Designing a nanobody against the UPF0122 protein J5906_01910

The nanobody covers a mostly helical surface of J5906_01910, a UPF0122 protein from Acidaminococcaceae. One patch is rich in aromatic side chains and edged with charges, and another mixes threonines with charged residues. All structures and binding effects here come from computation, not measurement.

Target sequence: MAANDFNDRIRFGSLYETYGALLTKKQQQCLELYFCEDCSLAEVAEEMQVSRQAVHDLLKRVEQTLEHYEKILGFLLRMEKTRKLTEEAEAILDRAEKKQDYKELNRLREILVKLQETQES

Starting binder sequence: EVQLVESGGGVVQPGGSLRLSCAASGFISGPLSSYWYRQAAGIERELIASIGGFGFKAYADSVKGRFTISRDNSENTMYLQMNSLRAEDTGLYYCVKDVDLPYVIGVYRDVWGQGTLVTVSS

Predicted complex (target, then binder):
């Protein structure tokens, strides 16, 4: 499937940044023409000397491959969980520092535990 | 500390063009994702364009075909070329960049600029 939805396209980009080194050079070329240079399927097909359907099928297969890697390895999900916990912790610290609001220190301890669990999973 | 400064906003007539710039200072490493958001009065911030570390571009439907995100070779400056501007494009435009957390592989936080105002009016 070629990613047509804005959010799907962003996710595809994130998967490529995480796992793209595992793809062949032809797969990387196809993705870069289509997503980075905004070439149409026809333009990618002409450049790679294959049919439009072959480009469409390749993009769909690469997306499925990248999603499969994420299903097995979970690096993108783990990074997102860590980001969210870290952002919450920074917000708690900011409130404690700027507003002298110390009510949330127990939550901060919980966040530190969850961060350790995320890194160990 | 990474700081982002937007520039290039202004007043323009419908159909006109503007080019926004986002200069980063204190940028430490890596080609990480960058974004443009906009906020019209009374509306929540809207993500309108992104460019990934390897150059994958994505656009919201509201701007696709009219706006182009790009960055220079040094990765210190990001741009938003805005063409065929409409009244509904009026708003405060923010650049945002992911920045690595020190000593933690693959974990990022967002850094936000202060915004640059774009007004599209006749």
């Amino acid at each position: 499937m070629a990613a047509n939805d804005f959010n799907d396209r962003i996710r595809f980009g994130s998967l490529y940044e995480t796992y793209g080194a595992l793809l062949t050079k032809k797969q990387q070329q196809c993705l870069e023409l289509y997503f980075c240079e905004d070439c149409s399927l026809a333009e990618v097909a002409e450049e790679m000397q294959v049919s439009r359907q072959a480009v469409h099928d390749l993009l769909k297969r690469v997306e499925q491959t990248l999603e499969h890697y994420e299903k097995i390895l979970g690096f993108l999900l783990r990074m997102e969980k860590t980001r969210k916990l870290t952002e919450e912790a920074e917000a708690i610290l900011d409130r404690a520092e700027k507003k002298q609001d110390y009510k949330e220190l127990n939550r901060l301890r919980e966040i530190l535990v969850k961060l350790q669990e995320t890194q160990e999973s | 500390e990474v700081q982002l400064v937007e520039s290039g906003g202004g007043v323009v007539q419908p159909g006109g063009s503007l080019r926004l710039s986002c200069a980063a200072s204190g940028f430490i490493s890596g080609p990480l994702s960058s974004y443009w958001y906009r906020q019209a009065a009374g509306i929540e911030r809207e993500l309108i364009a992104s460019i990934g570390g390897f150059g994958f571009k994505a656009y919201a439907d509201s701007v696709k075909g009219r706006f182009t995100i790009s960055r220079d070779n040094s990765e210190n400056t990001m741009y938003l070329q805005m063409n065929s501007l409409r009244a509904e494009d009026t708003g405060l435009y923010y650049c945002v960049k992911d920045v690595d957390l020190p000593y933690v592989i693959g974990v990022y936080r967002d850094v936000w600029g202060q915004g640059t105002l774009v007004t599209v009016s006749s």

Numbering is sequential along each chain. In the binder's CDR2 loop, Phe56 nestles against target Phe12, Gly13, Tyr16, Leu31, Phe35 and Cys36. Its CDR3 loop forms salt bridges with target Arg83 and Glu90. Each variant alters the running best binder, initially this one, and its substitutions are carried forward only if it ranks higher.

Problem: Would the G52A and A58W variant be a stronger or a weaker candidate for binding?

Solution: Weaker, the prediction suggests. Binder Ala58 rests against target Phe6 and Arg9, while binder Gly52 grazes target Glu17. The variant cannot be placed reliably, so its contacts are unknown, though tryptophan may be too bulky for the alanine's space.

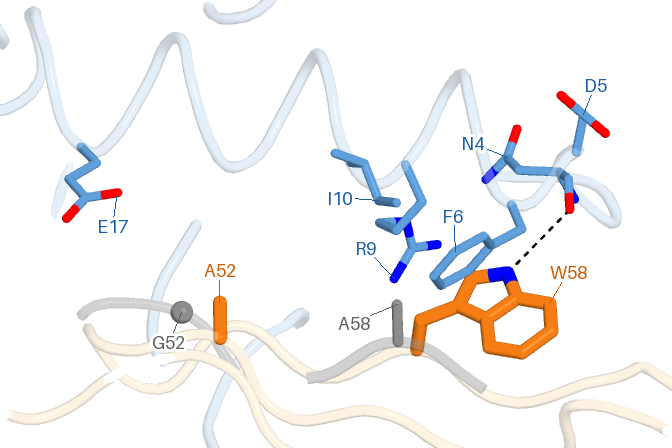
A58W and G52A near target Phe6, Arg9 and Glu17, with old side chains gray, new ones orange and target residues blue. Here and below, any dashes link polar atoms that lie close in one sampled model; a bond that most other predictions lack is treated as absent in the text.

Problem: Do F56I and R109K disrupt association with the target?

Solution: Yes, predicted association suffers. Binder Ile56 reaches the same target residues as phenylalanine, and binder Lys109 keeps the salt bridge to target Glu90, so the contacts do not explain the decline.

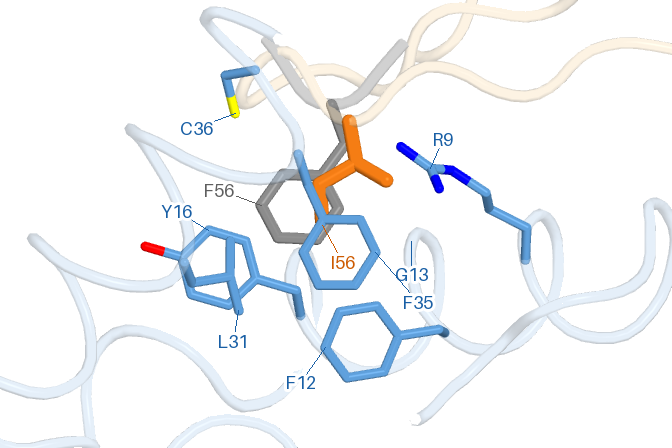
F56I among target Phe12, Tyr16, Leu31 and Phe35.

Problem: How would binding shift if the binder took on G55F and V107N?

Solution: It is predicted to weaken greatly. Binder Gly55 skims target Phe35 and Cys36, and binder Val107 leans on target Thr82 and Arg83. No dependable arrangement emerges for the variant. Crowding in CDR2 or lost nonpolar packing in CDR3 could be responsible.

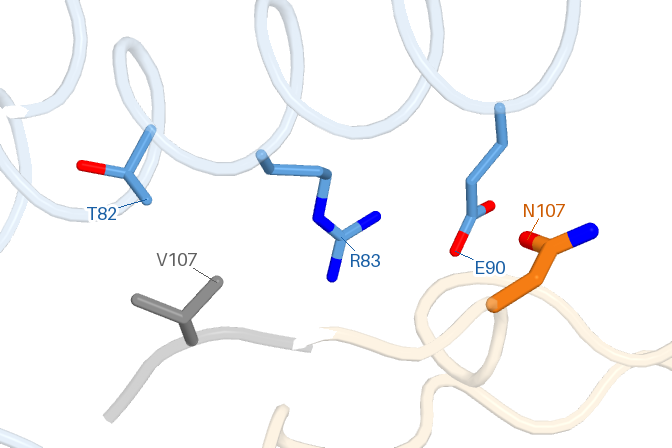
V107N, overlaid on the earlier design's pose, beside target Thr82, Arg83 and Glu90.

Problem: Is it true that G55K and Y59V would leave binding unaffected?

Solution: No, predicted binding drops. Binder Lys55 stays as marginal to target Phe35 and Cys36 as glycine, and binder Val59 loses tyrosine's faint contact with target Asp38. These small differences explain little, although glycine's backbone freedom may matter.

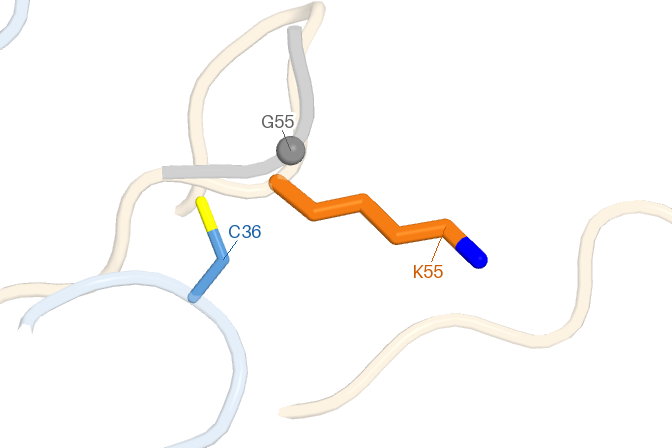
G55K beside target Cys36.

Problem: Would G52H with Y108D make a stronger or a weaker candidate?

Solution: Weaker, by the computation. Binder His52 gains packing against target Ile10, Gly13 and Ser14, with hydrogen bonds to Ser14 and the Ile10 backbone. However, binder Phe56 loses target Tyr16 and Leu31, which may outweigh the gain. Binder position 108 only brushes target Arg83, before and after.

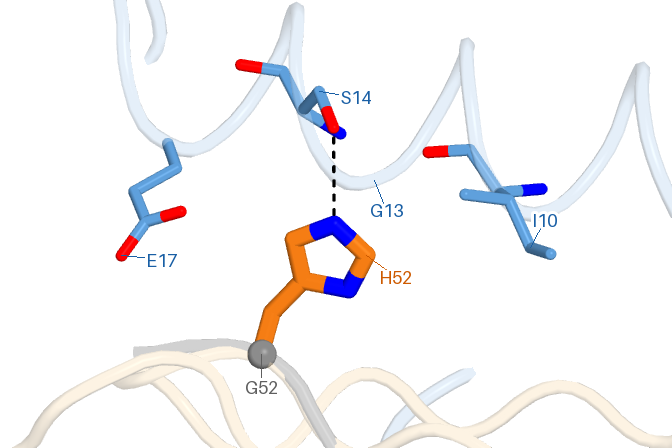
G52H with target Ile10, Gly13, Ser14 and Glu17.

Problem: Does combining F56I with G106D disrupt association?

Solution: Yes, severely, in the model. Binder Phe56 normally fills the aromatic patch, and binder Gly106 lies just within reach of target Met79. The variant has no trustworthy placement. Both F56I variants fare worse, hinting that the ring matters, but neither isolates it.

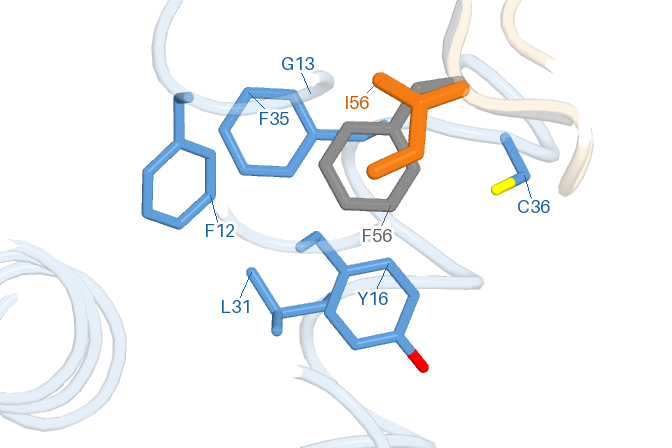
F56I with target Phe12, Tyr16, Phe35 and Cys36.

Problem: How would binding shift with F56Y and K57W?

Solution: A large weakening is predicted. In the running best, the backbone of binder Lys57 hydrogen-bonds to target Arg9 and Phe35. The variant's contacts are uncertain, but a hydroxyl in the nonpolar patch or a bulky neighboring tryptophan could unseat this stretch.

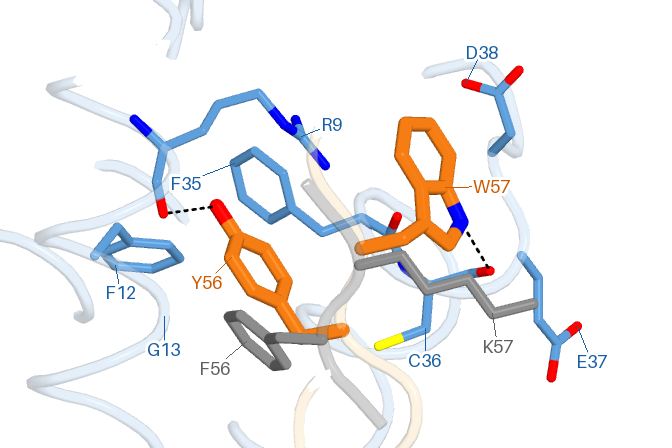
F56Y and K57W near target Arg9, Phe12, Phe35 and Asp38.

Problem: Is it true that F54K and Y108Q would make no difference to binding?

Solution: No, predicted binding rises, and both substitutions enter the running best. Binder Lys54 preserves phenylalanine's packing against target Tyr16 and Glu17, plausibly through its long carbon chain, and adds a backbone hydrogen bond to Glu17. Binder Gln108 gains one to target Arg83. Either bond may help, even though binder Phe56 slips from target Leu31 and cedes target Cys36 to binder Lys57.

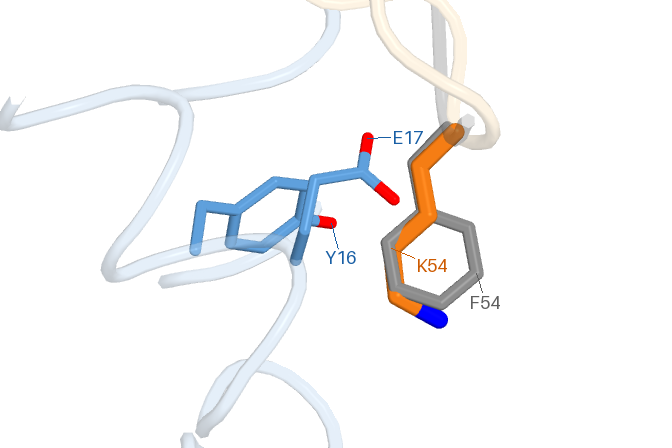
F54K beside target Tyr16 and Glu17.

Problem: Would the G52A and Y59F variant be a stronger or a weaker candidate?

Solution: Neither; it is predicted to be about equivalent and is not kept. Binder Ala52 settles against target Glu17, while binder Phe59 only grazes target Phe6. This tolerance of alanine points to A58W as the likelier cause of the earlier loss.

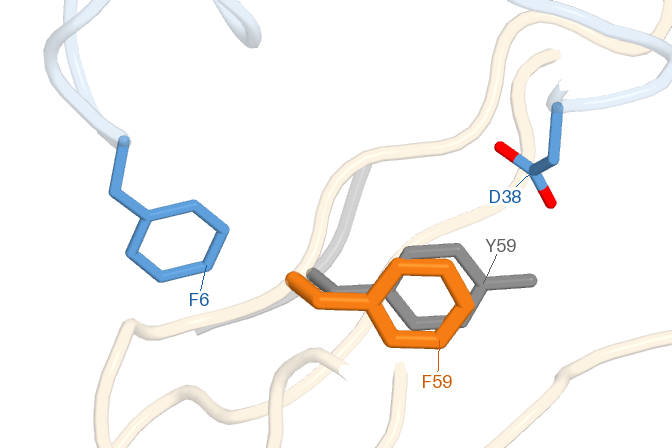
Y59F near target Phe6 and Asp38.

Problem: Do G55H and K57N disrupt association?

Solution: Yes, computed association falls sharply. Binder Lys57 now makes a salt bridge with target Asp38, which neutral asparagine cannot do. Replacing the peripheral binder Gly55 may also strain the loop, but without a reliable structure both explanations are tentative.

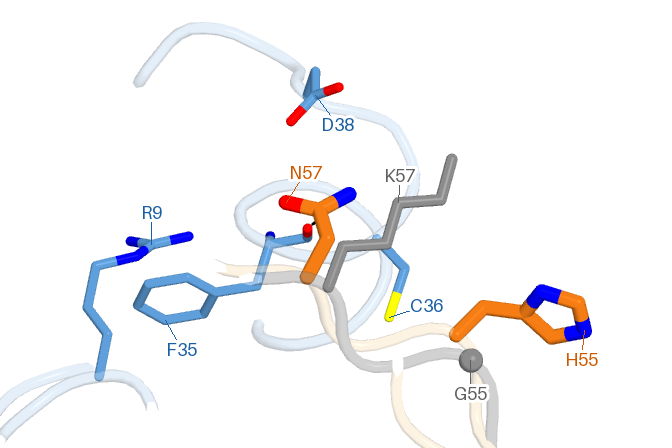
K57N and G55H near target Arg9, Phe35, Cys36 and Asp38.

Problem: How would binding shift if the binder took on K57N and L101G?

Solution: It is expected to weaken greatly. Binder Asn57 hydrogen-bonds to target Arg9, Phe35, Cys36 and Asp38, but lacks the salt bridge. Binder Gly101 gives up leucine's packing against target Thr86, and binder Val107 leaves target Thr82. Gains elsewhere, including a salt bridge from binder Asp110 to target Arg83, apparently fail to compensate.

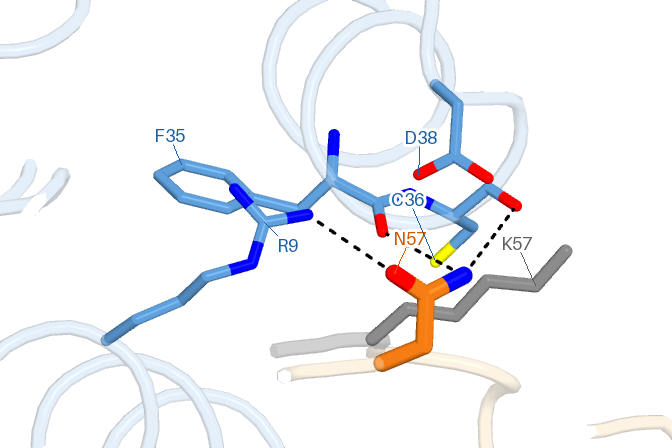
K57N with target Arg9, Phe35, Cys36 and Asp38.

Problem: Is it true that Y59I and L101R would leave binding unaffected?

Solution: No, modelled binding improves, and both are carried forward. Binder Arg101 retains leucine's contact with target Thr86 and adds a salt bridge to target Glu90. Binder Ile59 remains on the fringe near target Phe6, so arginine is the likelier contributor, though it is not tested alone.

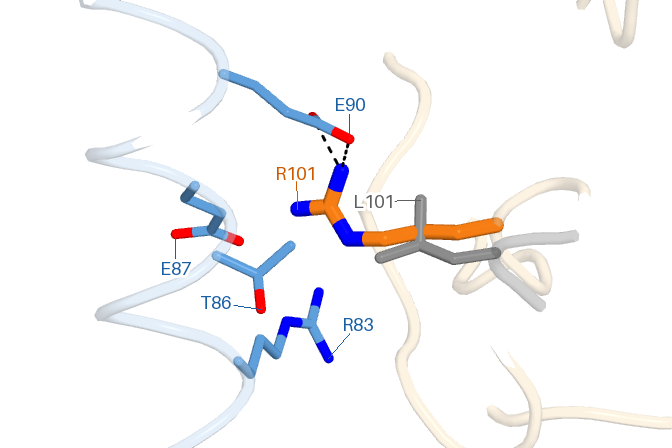
L101R with target Arg83, Thr86, Glu87 and Glu90.

Problem: Would K57H with V107E make a stronger or a weaker candidate?

Solution: Far weaker, the model suggests. Binder His57 trades the salt bridge to target Asp38 for a hydrogen bond. Binder Glu107 keeps target Thr82 but loses valine's contact with target Thr86. Both the missing charge pair and the reduced packing could contribute.

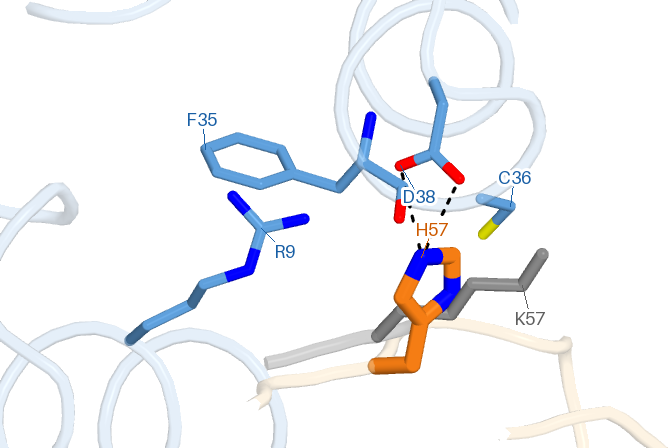
K57H with target Arg9, Phe35, Cys36 and Asp38.

Problem: Do D98P and R101Q disrupt association?

Solution: Yes, predicted association weakens. Binder Pro98 forfeits aspartate's salt bridge to target Arg83. Binder Gln101 loses target Thr86 and Glu90 and merely skims target Met79. Binder Arg109 pairs with Glu90 instead, seemingly without making up the loss.

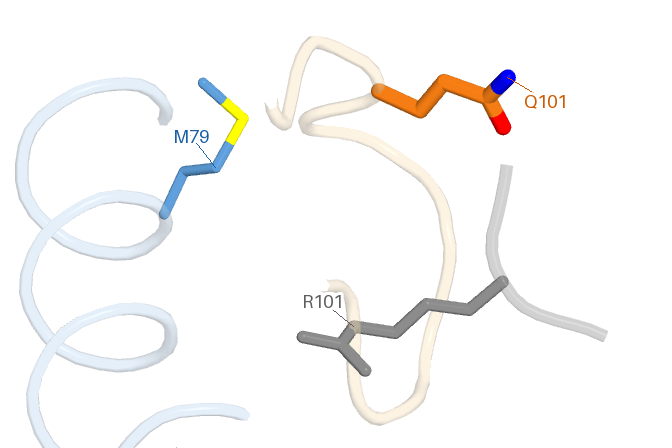
R101Q near target Met79, with the old binder overlaid on the new pose.

Problem: How would binding shift with K57I and R101Y?

Solution: It is predicted to weaken. Binder Ile57 keeps the backbone hydrogen bonds to target Arg9 and Phe35, while binder Tyr101 lies against target Thr86 and hydrogen-bonds to target Glu90. Both positions lose their salt bridges, suggesting that positive charge matters at one or both.

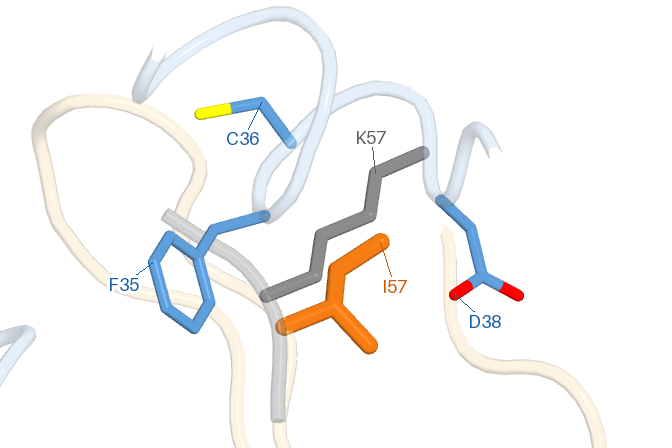
K57I beside target Phe35, Cys36 and Asp38.

Problem: Is it true that G52F would leave binding unchanged?

Solution: No, predicted binding rises, and this variant becomes the running best. Where glycine scarcely reaches target Glu17, binder Phe52 covers target Ile10, Gly13, Ser14 and Glu17. This lone substitution earns the credit, probably because Gly13, having no side chain, leaves room for a flat ring on the helix.

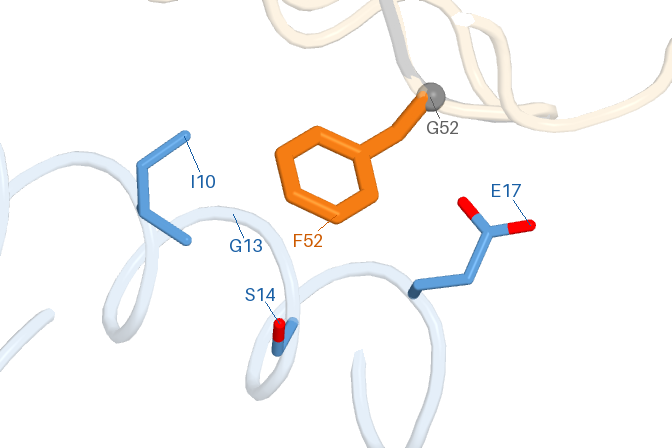
G52F with target Ile10, Gly13, Ser14 and Glu17.

Problem: Would the F52R variant be a stronger or a weaker candidate?

Solution: Much weaker, by prediction. Binder Arg52 gains a hydrogen bond to target Ser14 and a salt bridge to target Glu17, but keeps its packing only at Gly13. Binder Lys54 abandons target Tyr16 and Glu17 for target Glu32. The new charge pairs seem a poor exchange for the lost packing.

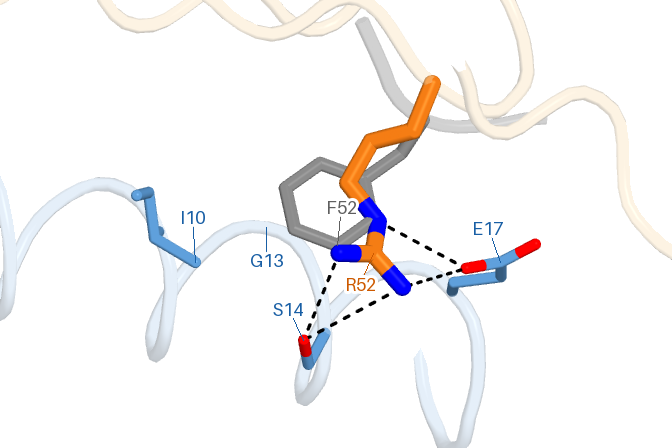
F52R with target Ile10, Gly13, Ser14 and Glu17.

The best design overall carries G52F, F54K, Y59I, L101R and Y108Q. It is predicted to bind far better than the starting binder, with a confidently modelled interface.

Final binder sequence: EVQLVESGGGVVQPGGSLRLSCAASGFISGPLSSYWYRQAAGIERELIASIFGKGFKAIADSVKGRFTISRDNSENTMYLQMNSLRAEDTGLYYCVKDVDRPYVIGVQRDVWGQGTLVTVSS

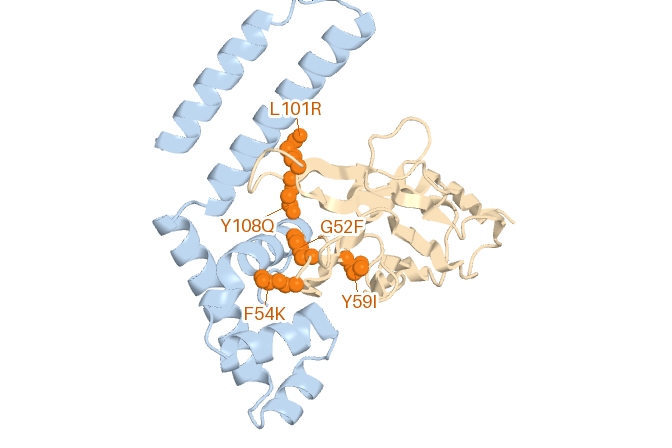
The final complex, with the target pale blue, the binder pale orange and side chains that differ from the start as orange spheres.

For this target, the predictions favor nonpolar rings in CDR2: binder Phe52 over the helix at target Gly13 and, less directly established, binder Phe56 among target Phe12, Tyr16 and Phe35. Around them they favor long, positive side chains, with binder Lys54 along target Tyr16 and Glu17, binder Lys57 paired with target Asp38, and binder Arg101 reaching across target Thr86 to Glu90. Binder Asp98 supplies a negative partner for target Arg83, and binder Val107 a nonpolar contact for target Thr82.

The predictions disfavor arginine at binder position 52. On the less certain evidence of paired substitutions, they also disfavor enlarging binder Gly55 or Ala58, making position 107 polar, and removing the charges at 57, 98 or 101. Extra polar contacts appear most useful when they come on top of existing packing and salt bridges.